# A nanobody against tRNA 2-thiouridine synthesizing protein D

The nanobody covers two helical stretches of tRNA 2-thiouridine synthesizing protein D and the loops that follow them. This surface mixes acidic side chains with hydrophobic ones, glutamines and a lysine. All structures and outcomes here are computed predictions, and none comes from an assay.

Target sequence: MNKFLIFVTRSPFDSLNGLTALSFCEAAIELGHEIEQVFFYQQGVQQANVDIQPATGEKNLLAQWLAFSEQTKTPLNVCVTASIKRGVLSEPDATAMRLHCNVHCAFNPVGMADYFSALNTSSSCDPDALICMQF

Starting nanobody: QVQLQESGGGLVQAGGSLRLSCAASGSSIRAYTMGWYRQAPGKQRELVAVIGYRYIDYADSVKGRFTISRDNAKNTVYLQMDSLRPEDTAVYYCNAIRITNAEEEYWGQGTQVTVSS

Backbone model:
């Protein structure tokens, strides 16, 4: 049994990357592994964007992340700086900038310093190796 | 796709016990949040117990009396029902919700539990 930290760095628009990270998480759980959290960074922050609408017949990746988080109680964290840079705004940032909030409320906006602090605490509480997987 | 088949229902005296089983086929129960629901005549279907990837929860009316468990090797979920009361009389349904798609929801056909006074 391994514990995984999932980094999602690729856009939901990338056809090769579409459901790859989510499929990994499901398969890992089926094999008896754990998913500690999912962290969205770089272009991956667009996966938290509620304004992105899938084409008819396409799977709704956002809805699937929401289901995964709700069903497994796995945190979804999104990098604040990467989000702002790409027009993905949480409520406080959107208000401050007089722009539209488009981050789904199930995603936790986090700063990199806070993220690294949370990661170190999780590692120190668990002697098992935490494996980082990037998508 | 997962298929669910309940068993273990029947007639029991108040204060007695039953164990329900939900055998799953077609997919691993690890890929799903598994649950037991019940529906008494004239009432809406209600949640009894749920077992997820990292949590178990119960309806208040059954806490301390009912225990949900799973055996991943047998791909089966159980509901141990102790200290049964007449108000537990209902059809009990097994439910599976896929952890990556909440619209993928599957139901068993149900098993009758009748608790006599």
């Amino acid at each position: 049994m391994n514990k995984f930290l999932i980094f999602v760095t690729r856009s939901p628009f990338d056809s090769l990357n579409g459901l790859t990270a989510l499929s990994f998480c499901e398969a890992a759980i089926e094999l008896g592994h754990e998913i500690e959290q999912v962290f969205f960074y770089q272009q991956g922050v667009q996966q938290a964007n509620v304004d992105i609408q899938p084409a008819t017949g396409e799977k709704n990746l956002l809805a699937q992340w929401l289901a995964f988080s709700e069903q497994t109680k796995t945190p979804l964290n999104v990098c604040v700086t990467a989000s702002i840079k790409r027009g993905v705004l949480s409520e406080p940032d959107a208000t401050a900038m007089r722009l539209h909030c488009n981050v789904h409320c199930a995603f936790n906006p986090v700063g990199m310093a806070d993220y690294f602090s949370a990661l170190n605490t999780s590692s120190s509480c668990d002697p098992d190796a935490l494996i980082c997987m990037q998508f | 796709q997962v298929q669910l088949q309940e068993s273990g229902g029947g007639l029991v005296q108040a204060g007695g016990s039953l164990r329900l089983s939900c055998a799953a086929s077609g997919s691993s129960i690890r890929a799903y949040t598994m649950g037991w629901y019940r529906q008494a005549p004239g009432k809406q279907r209600e949640l009894v117990a749920v077992i997820g990837y990292r949590y178990i929860d119960y309806a208040d009316s059954v806490k301390g009396r009912f225990t949900i468990s799973r055996d991943n090797a047998k791909n089966t979920v159980y509901l141990q029902m102790d200290s049964l009361r007449p108000e537990d009389t209902a059809v009990y349904y097994c439910n599976a919700i896929r952890i990556t798609n909440a619209e993928e929801e599957y139901w068993g056909q149900g098993t009758q539990v009748t608790v006599s006074s």

Numbering runs sequentially along each chain and follows no antibody scheme. Each variant is made from the current lead, initially the starting nanobody, and compared with it.

## CDR1 and CDR3 against the helices

The first variant changes Thr33 to Leu in CDR1 and Ile99 to Tyr in CDR3. In this model, the pair appears to leave the nanobody far worse at binding. In the lead, Thr33 hydrogen-bonds to target Gln71, while Ile99 nestles among target Glu26, Ile29, Phe68, Gln71 and Thr72. The variant has no reliable pose. Leucine's side chain cannot hydrogen-bond, and tyrosine may be too bulky.

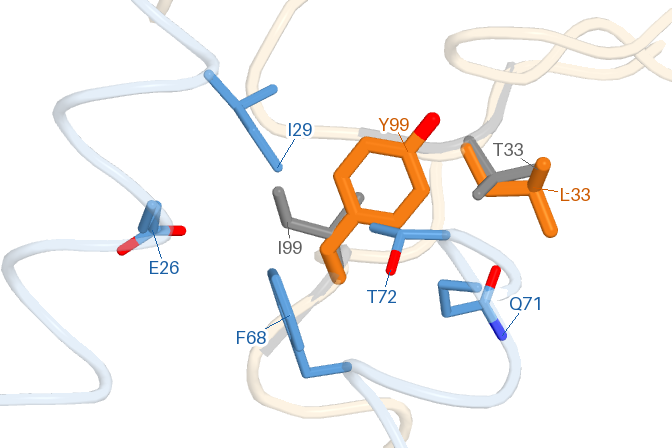
Ile99 to Tyr and Thr33 to Leu, overlaid on the lead's pose, with old side chains gray, new ones orange, and target Glu26, Ile29, Phe68, Gln71 and Thr72 blue. Here and below, any dashes link polar atoms that lie close in one sampled model; a bond that most other predictions lack is treated as absent in the text.

With Thr33 to Arg and Ile99 to Ser, predicted affinity is far lower than the current lead's. The same contacts are at stake, and again no dependable complex emerges. Small, polar serine probably leaves isoleucine's hydrophobic seat unfilled, although arginine may contribute to the loss.

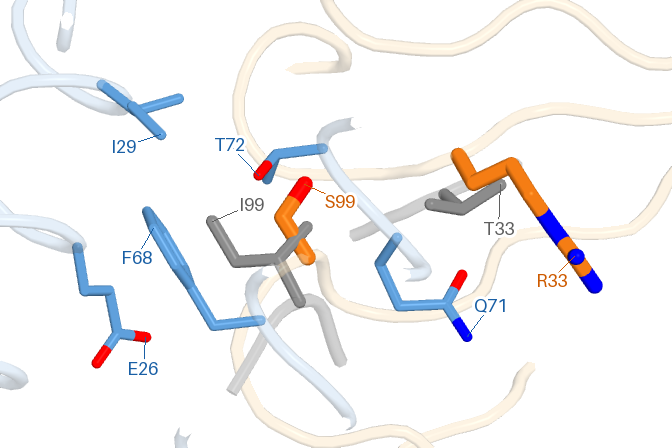
Ile99 to Ser and Thr33 to Arg beside target Glu26, Ile29, Phe68, Gln71 and Thr72.

Changing Glu105 to Ser in CDR3 makes predicted binding much weaker. Glu105 has no consistent contact with the target, yet without it the nanobody cannot be placed with confidence. The contacts do not explain this; one possibility is that the glutamate supports the loop's shape.

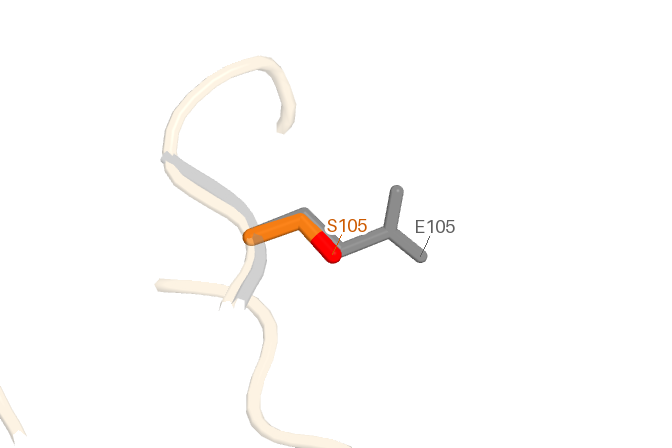
Glu105 to Ser, overlaid on the lead's pose, with no target residue near enough to draw.

For Arg30 to His in CDR1 with Thr100 to Val in CDR3, the computed consequence is a large loss in complex formation. In the lead, Arg30 rests against target Glu30, and Thr100 touches target Leu22 and hydrogen-bonds to target Glu26. Valine has threonine's shape without its hydroxyl, which may help explain why no convincing pose remains.

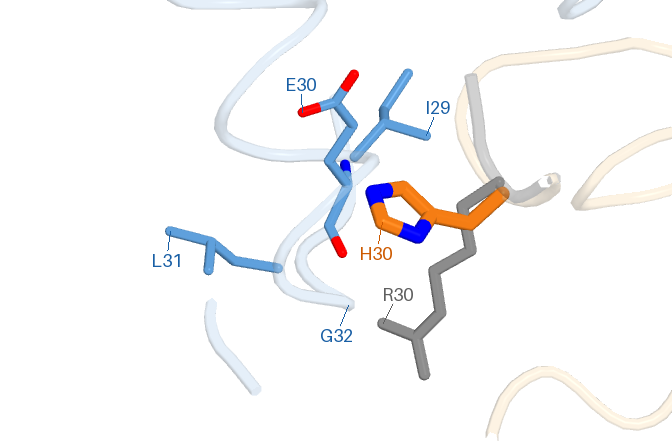
Arg30 to His, overlaid on the lead's pose near target Ile29, Glu30, Leu31 and Gly32.

In the model, Thr33 to Lys appears to leave the nanobody better at binding. Lysine keeps the hydrogen bond to target Gln71 and also packs against it, plausibly because a long carbon chain carries its polar tip. Elsewhere, nanobody Arg54 gains a hydrogen bond to target Thr74. This variant becomes the current lead.

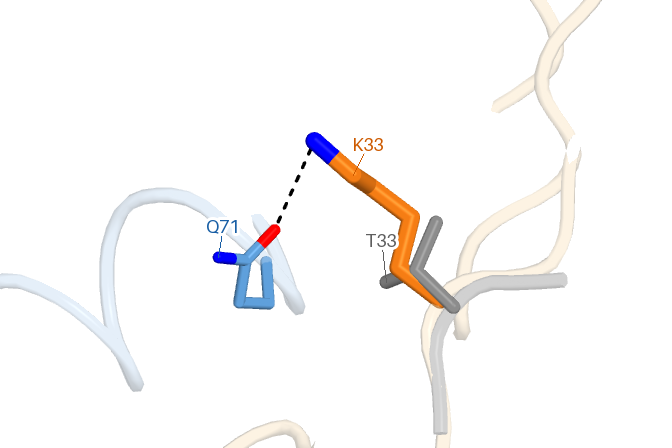
Thr33 to Lys beside target Gln71.

## Around target Gln71, Lys73 and Glu30

With Tyr55 to His in CDR2 and Ile97 to Lys in CDR3, predicted affinity is similar to the current lead's. Histidine preserves the packing against target Lys73, and Lys97 lies against target Gln71, which isoleucine only grazes. Nanobody Arg30 gains a hydrogen bond to the backbone of target Glu30, but Ser28 and Ile99 lose their packing against target Glu30 and Phe68, respectively. These effects may cancel, and the lead stays unchanged.

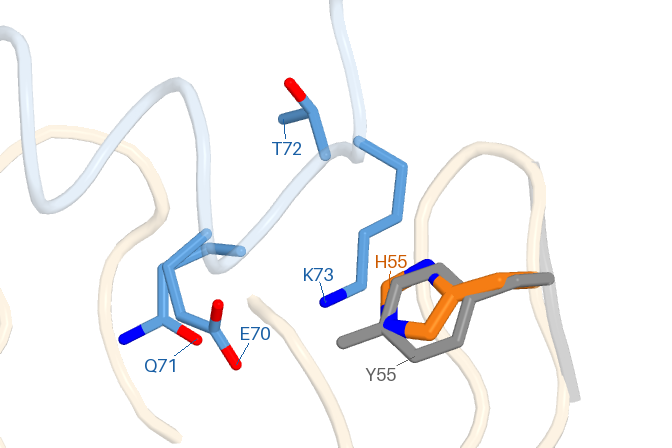
Tyr55 to His beside target Glu70, Gln71, Thr72 and Lys73.

Changing Ala31 to Ile in CDR1 together with Ile97 to Lys makes predicted binding stronger. Alanine scarcely reaches target Glu26 and Glu30, whereas isoleucine packs against both, presumably along their carbon stems. Position 97 only brushes target Gln71 before and after. The contacts point toward Ile31, but neither change is tested alone. Both enter the current lead.

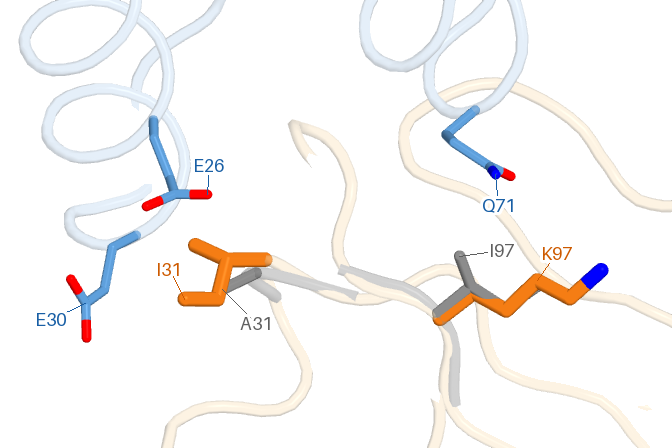
Ala31 to Ile and Ile97 to Lys with target Glu26, Glu30 and Gln71.

For Ser28 to Tyr with Ile31 to Asp, both in CDR1, the computed result is a large loss of binding. The lead sets Ser28 against target Glu30 and Ile31 against target Glu26 and Glu30; the variant has no trustworthy placement. Those glutamates would probably repel aspartate, and tyrosine may add crowding.

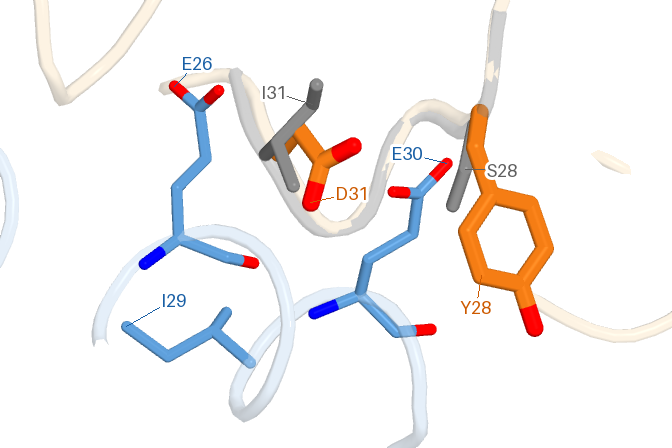
Ile31 to Asp and Ser28 to Tyr, overlaid on the lead's pose near target Glu26, Ile29 and Glu30.

## Around target Ile29 and the adjoining loops

In this model, Tyr53 to Arg in CDR2 with Ile99 to Phe appears to leave the nanobody far worse at binding. Tyr53 normally lies against target Ile29, Glu34 and Thr72 and hydrogen-bonds to the backbone of target Ile35. No reliable pose survives. Arginine may replace that ring poorly, and phenylalanine, though hydrophobic, may not fit isoleucine's space.

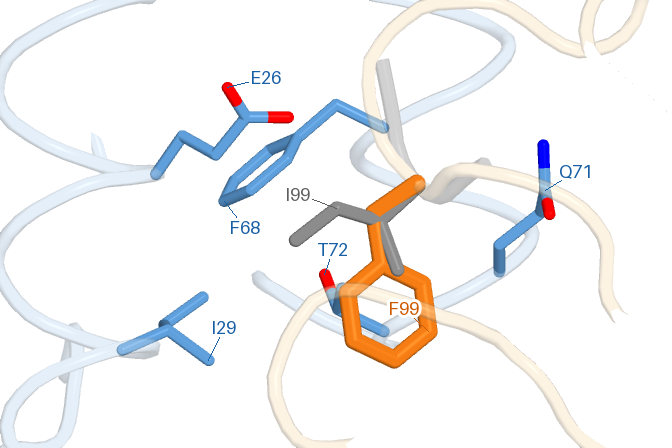
Ile99 to Phe among target Glu26, Ile29, Phe68, Gln71 and Thr72.

With Ile31 to Tyr and, in CDR3, Ala102 to Val, expected affinity is far below the current lead's. Ile31 already meets target Glu26 and Glu30, while Ala102 just skims target Ala67 and Gln71. Both replacements add bulk, so crowding is plausible, but the variant's placement is too uncertain to show it.

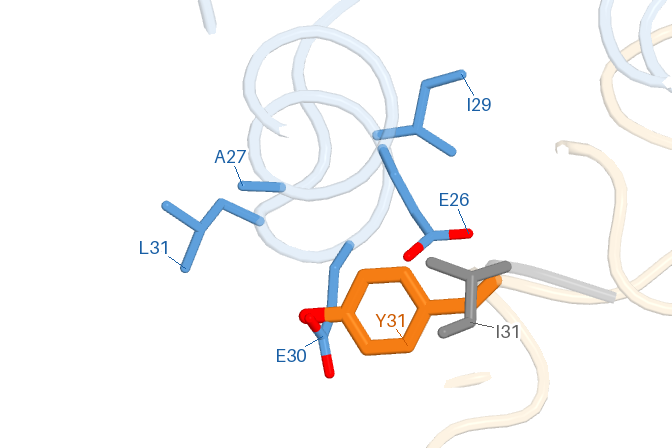
Ile31 to Tyr, overlaid on the lead's pose near target Glu26, Ala27, Ile29, Glu30 and Leu31.

Changing Arg54 to Met in CDR2 and Ile99 to Leu makes modelled binding much weaker. Arg54 hydrogen-bonds to the target at Thr74 and the backbones of Ile35 and Thr72, and packs against Thr72 and Lys73. Methionine, lacking side-chain donors, merely touches target Glu34. Leu99 keeps the backbone hydrogen bond to target Phe68 but no longer packs against it or target Glu26. Nanobody Lys33 also loses its packing against target Gln71. Either change could be costly.

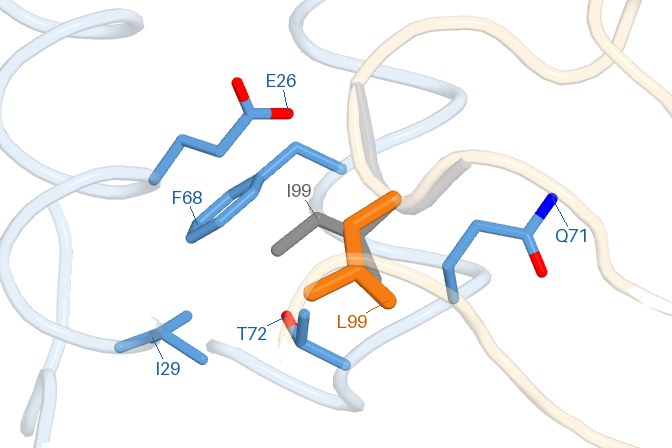
Ile99 to Leu among target Glu26, Ile29, Phe68, Gln71 and Thr72.

For Ile31 to Tyr with Tyr55 to Thr, the predicted consequence is a large loss in complex formation. No dependable pose is found. Tyrosine may again be too large beside target Glu26 and Glu30, while threonine removes the ring that rests on target Lys73.

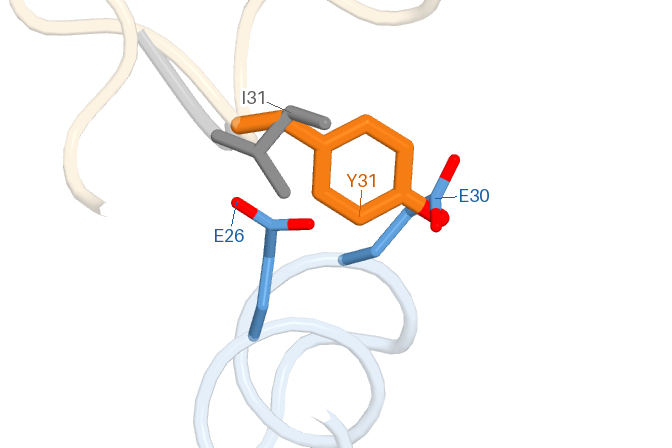
Ile31 to Tyr, overlaid on the lead's pose beside target Glu26 and Glu30.

## CDR2 and the contacts with target Glu26 and Glu30

In the model, Tyr55 to Trp with Thr100 to Ser appears to leave the nanobody worse at binding. Tryptophan keeps contact with target Lys73, packs against target Gln71 and hydrogen-bonds to its backbone. Serine retains the hydrogen bond to target Glu26 but shifts its packing to target Leu22. Meanwhile, nanobody Arg54 stops packing against target Thr72 and Lys73, suggesting that the larger ring gains contacts at its neighbor's expense.

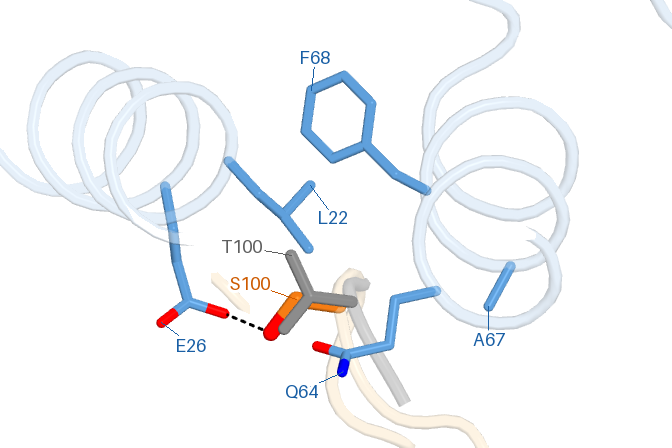
Thr100 to Ser near target Leu22, Glu26, Gln64, Ala67 and Phe68.

With Tyr53 to Glu and Thr100 to Val, predicted affinity is far lower than the current lead's. The nanobody cannot be positioned reliably. Glutamate replaces the ring lying on target Ile29 and would bring negative charge near target Glu34. Valine again removes the hydroxyl that can bond to target Glu26. Both may contribute.

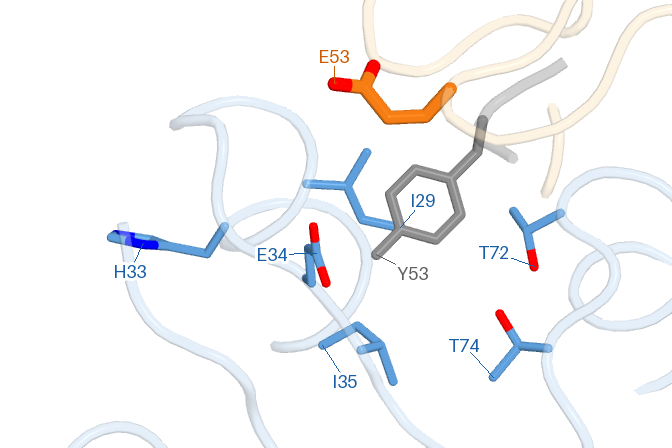
Tyr53 to Glu, overlaid on the lead's pose near target Ile29, His33, Glu34, Ile35, Thr72 and Thr74.

Changing Arg30 to Thr and Tyr55 to His makes predicted binding stronger. Threonine only grazes target Ile29 and Glu30, giving up arginine's packing against the latter, while histidine maintains contact with target Lys73. These contacts do not explain the gain, and neither change can take sole credit. Both are carried forward.

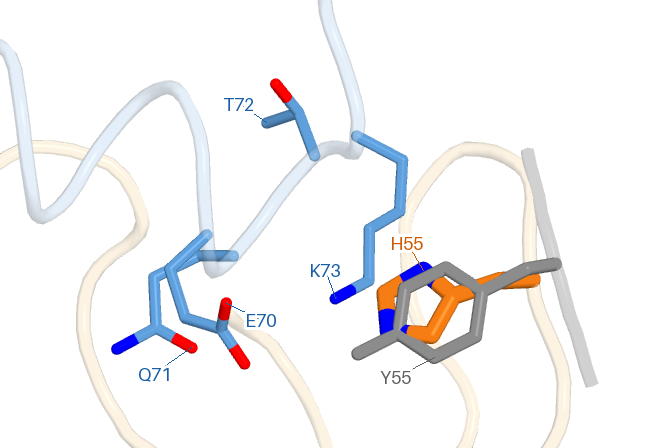
Tyr55 to His near target Glu70, Gln71, Thr72 and Lys73.

## The whole interface

The best design combines Arg30 to Thr, Ala31 to Ile, Thr33 to Lys, Tyr55 to His and Ile97 to Lys. It is predicted to bind far better than the starting nanobody, with a confidently modelled interface.

Final sequence: QVQLQESGGGLVQAGGSLRLSCAASGSSITIYKMGWYRQAPGKQRELVAVIGYRHIDYADSVKGRFTISRDNAKNTVYLQMDSLRPEDTAVYYCNAKRITNAEEEYWGQGTQVTVSS

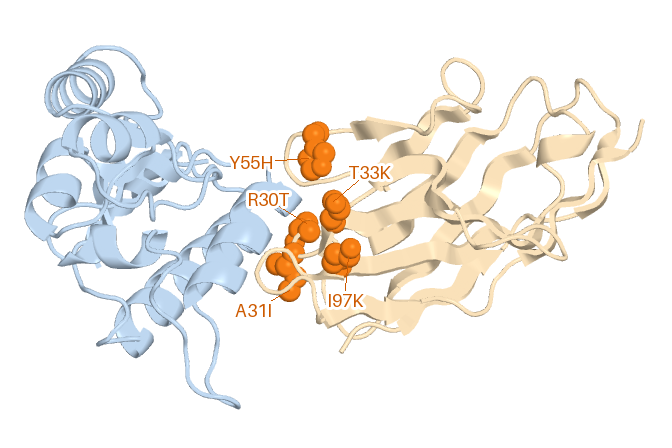
The final complex, with the target pale blue, the nanobody pale orange, and side chains that differ from the start as orange spheres.

The predictions favor a closely fitted hydrophobic center surrounded by hydrogen bonds. In CDR3, they favor Ile99 against target Ile29 and Phe68, flanked by positive Arg98 and hydroxyl-bearing Thr100, which form a salt bridge and a hydrogen bond with target Glu26. In CDR2, they favor aromatic Tyr53 and the donors of Arg54 for engaging the target's backbone, with a modest ring at 55 against target Lys73. In CDR1, they favor isoleucine at 31 against the target's glutamates and lysine at 33 against target Gln71, the only improvement traced to a single change. Nanobody Thr30 and Lys97 belong to favorable pairs, but their separate value is unknown.

The predictions disfavor variants with aromatic residues, serine or leucine at nanobody position 99, aspartate or tyrosine at 31, charged residues at 53, or side chains unable to hydrogen-bond at 33, 54 or 100, although all of these warnings rest on paired changes. They also favor keeping nanobody Glu105, even though it makes no steady contact with the target.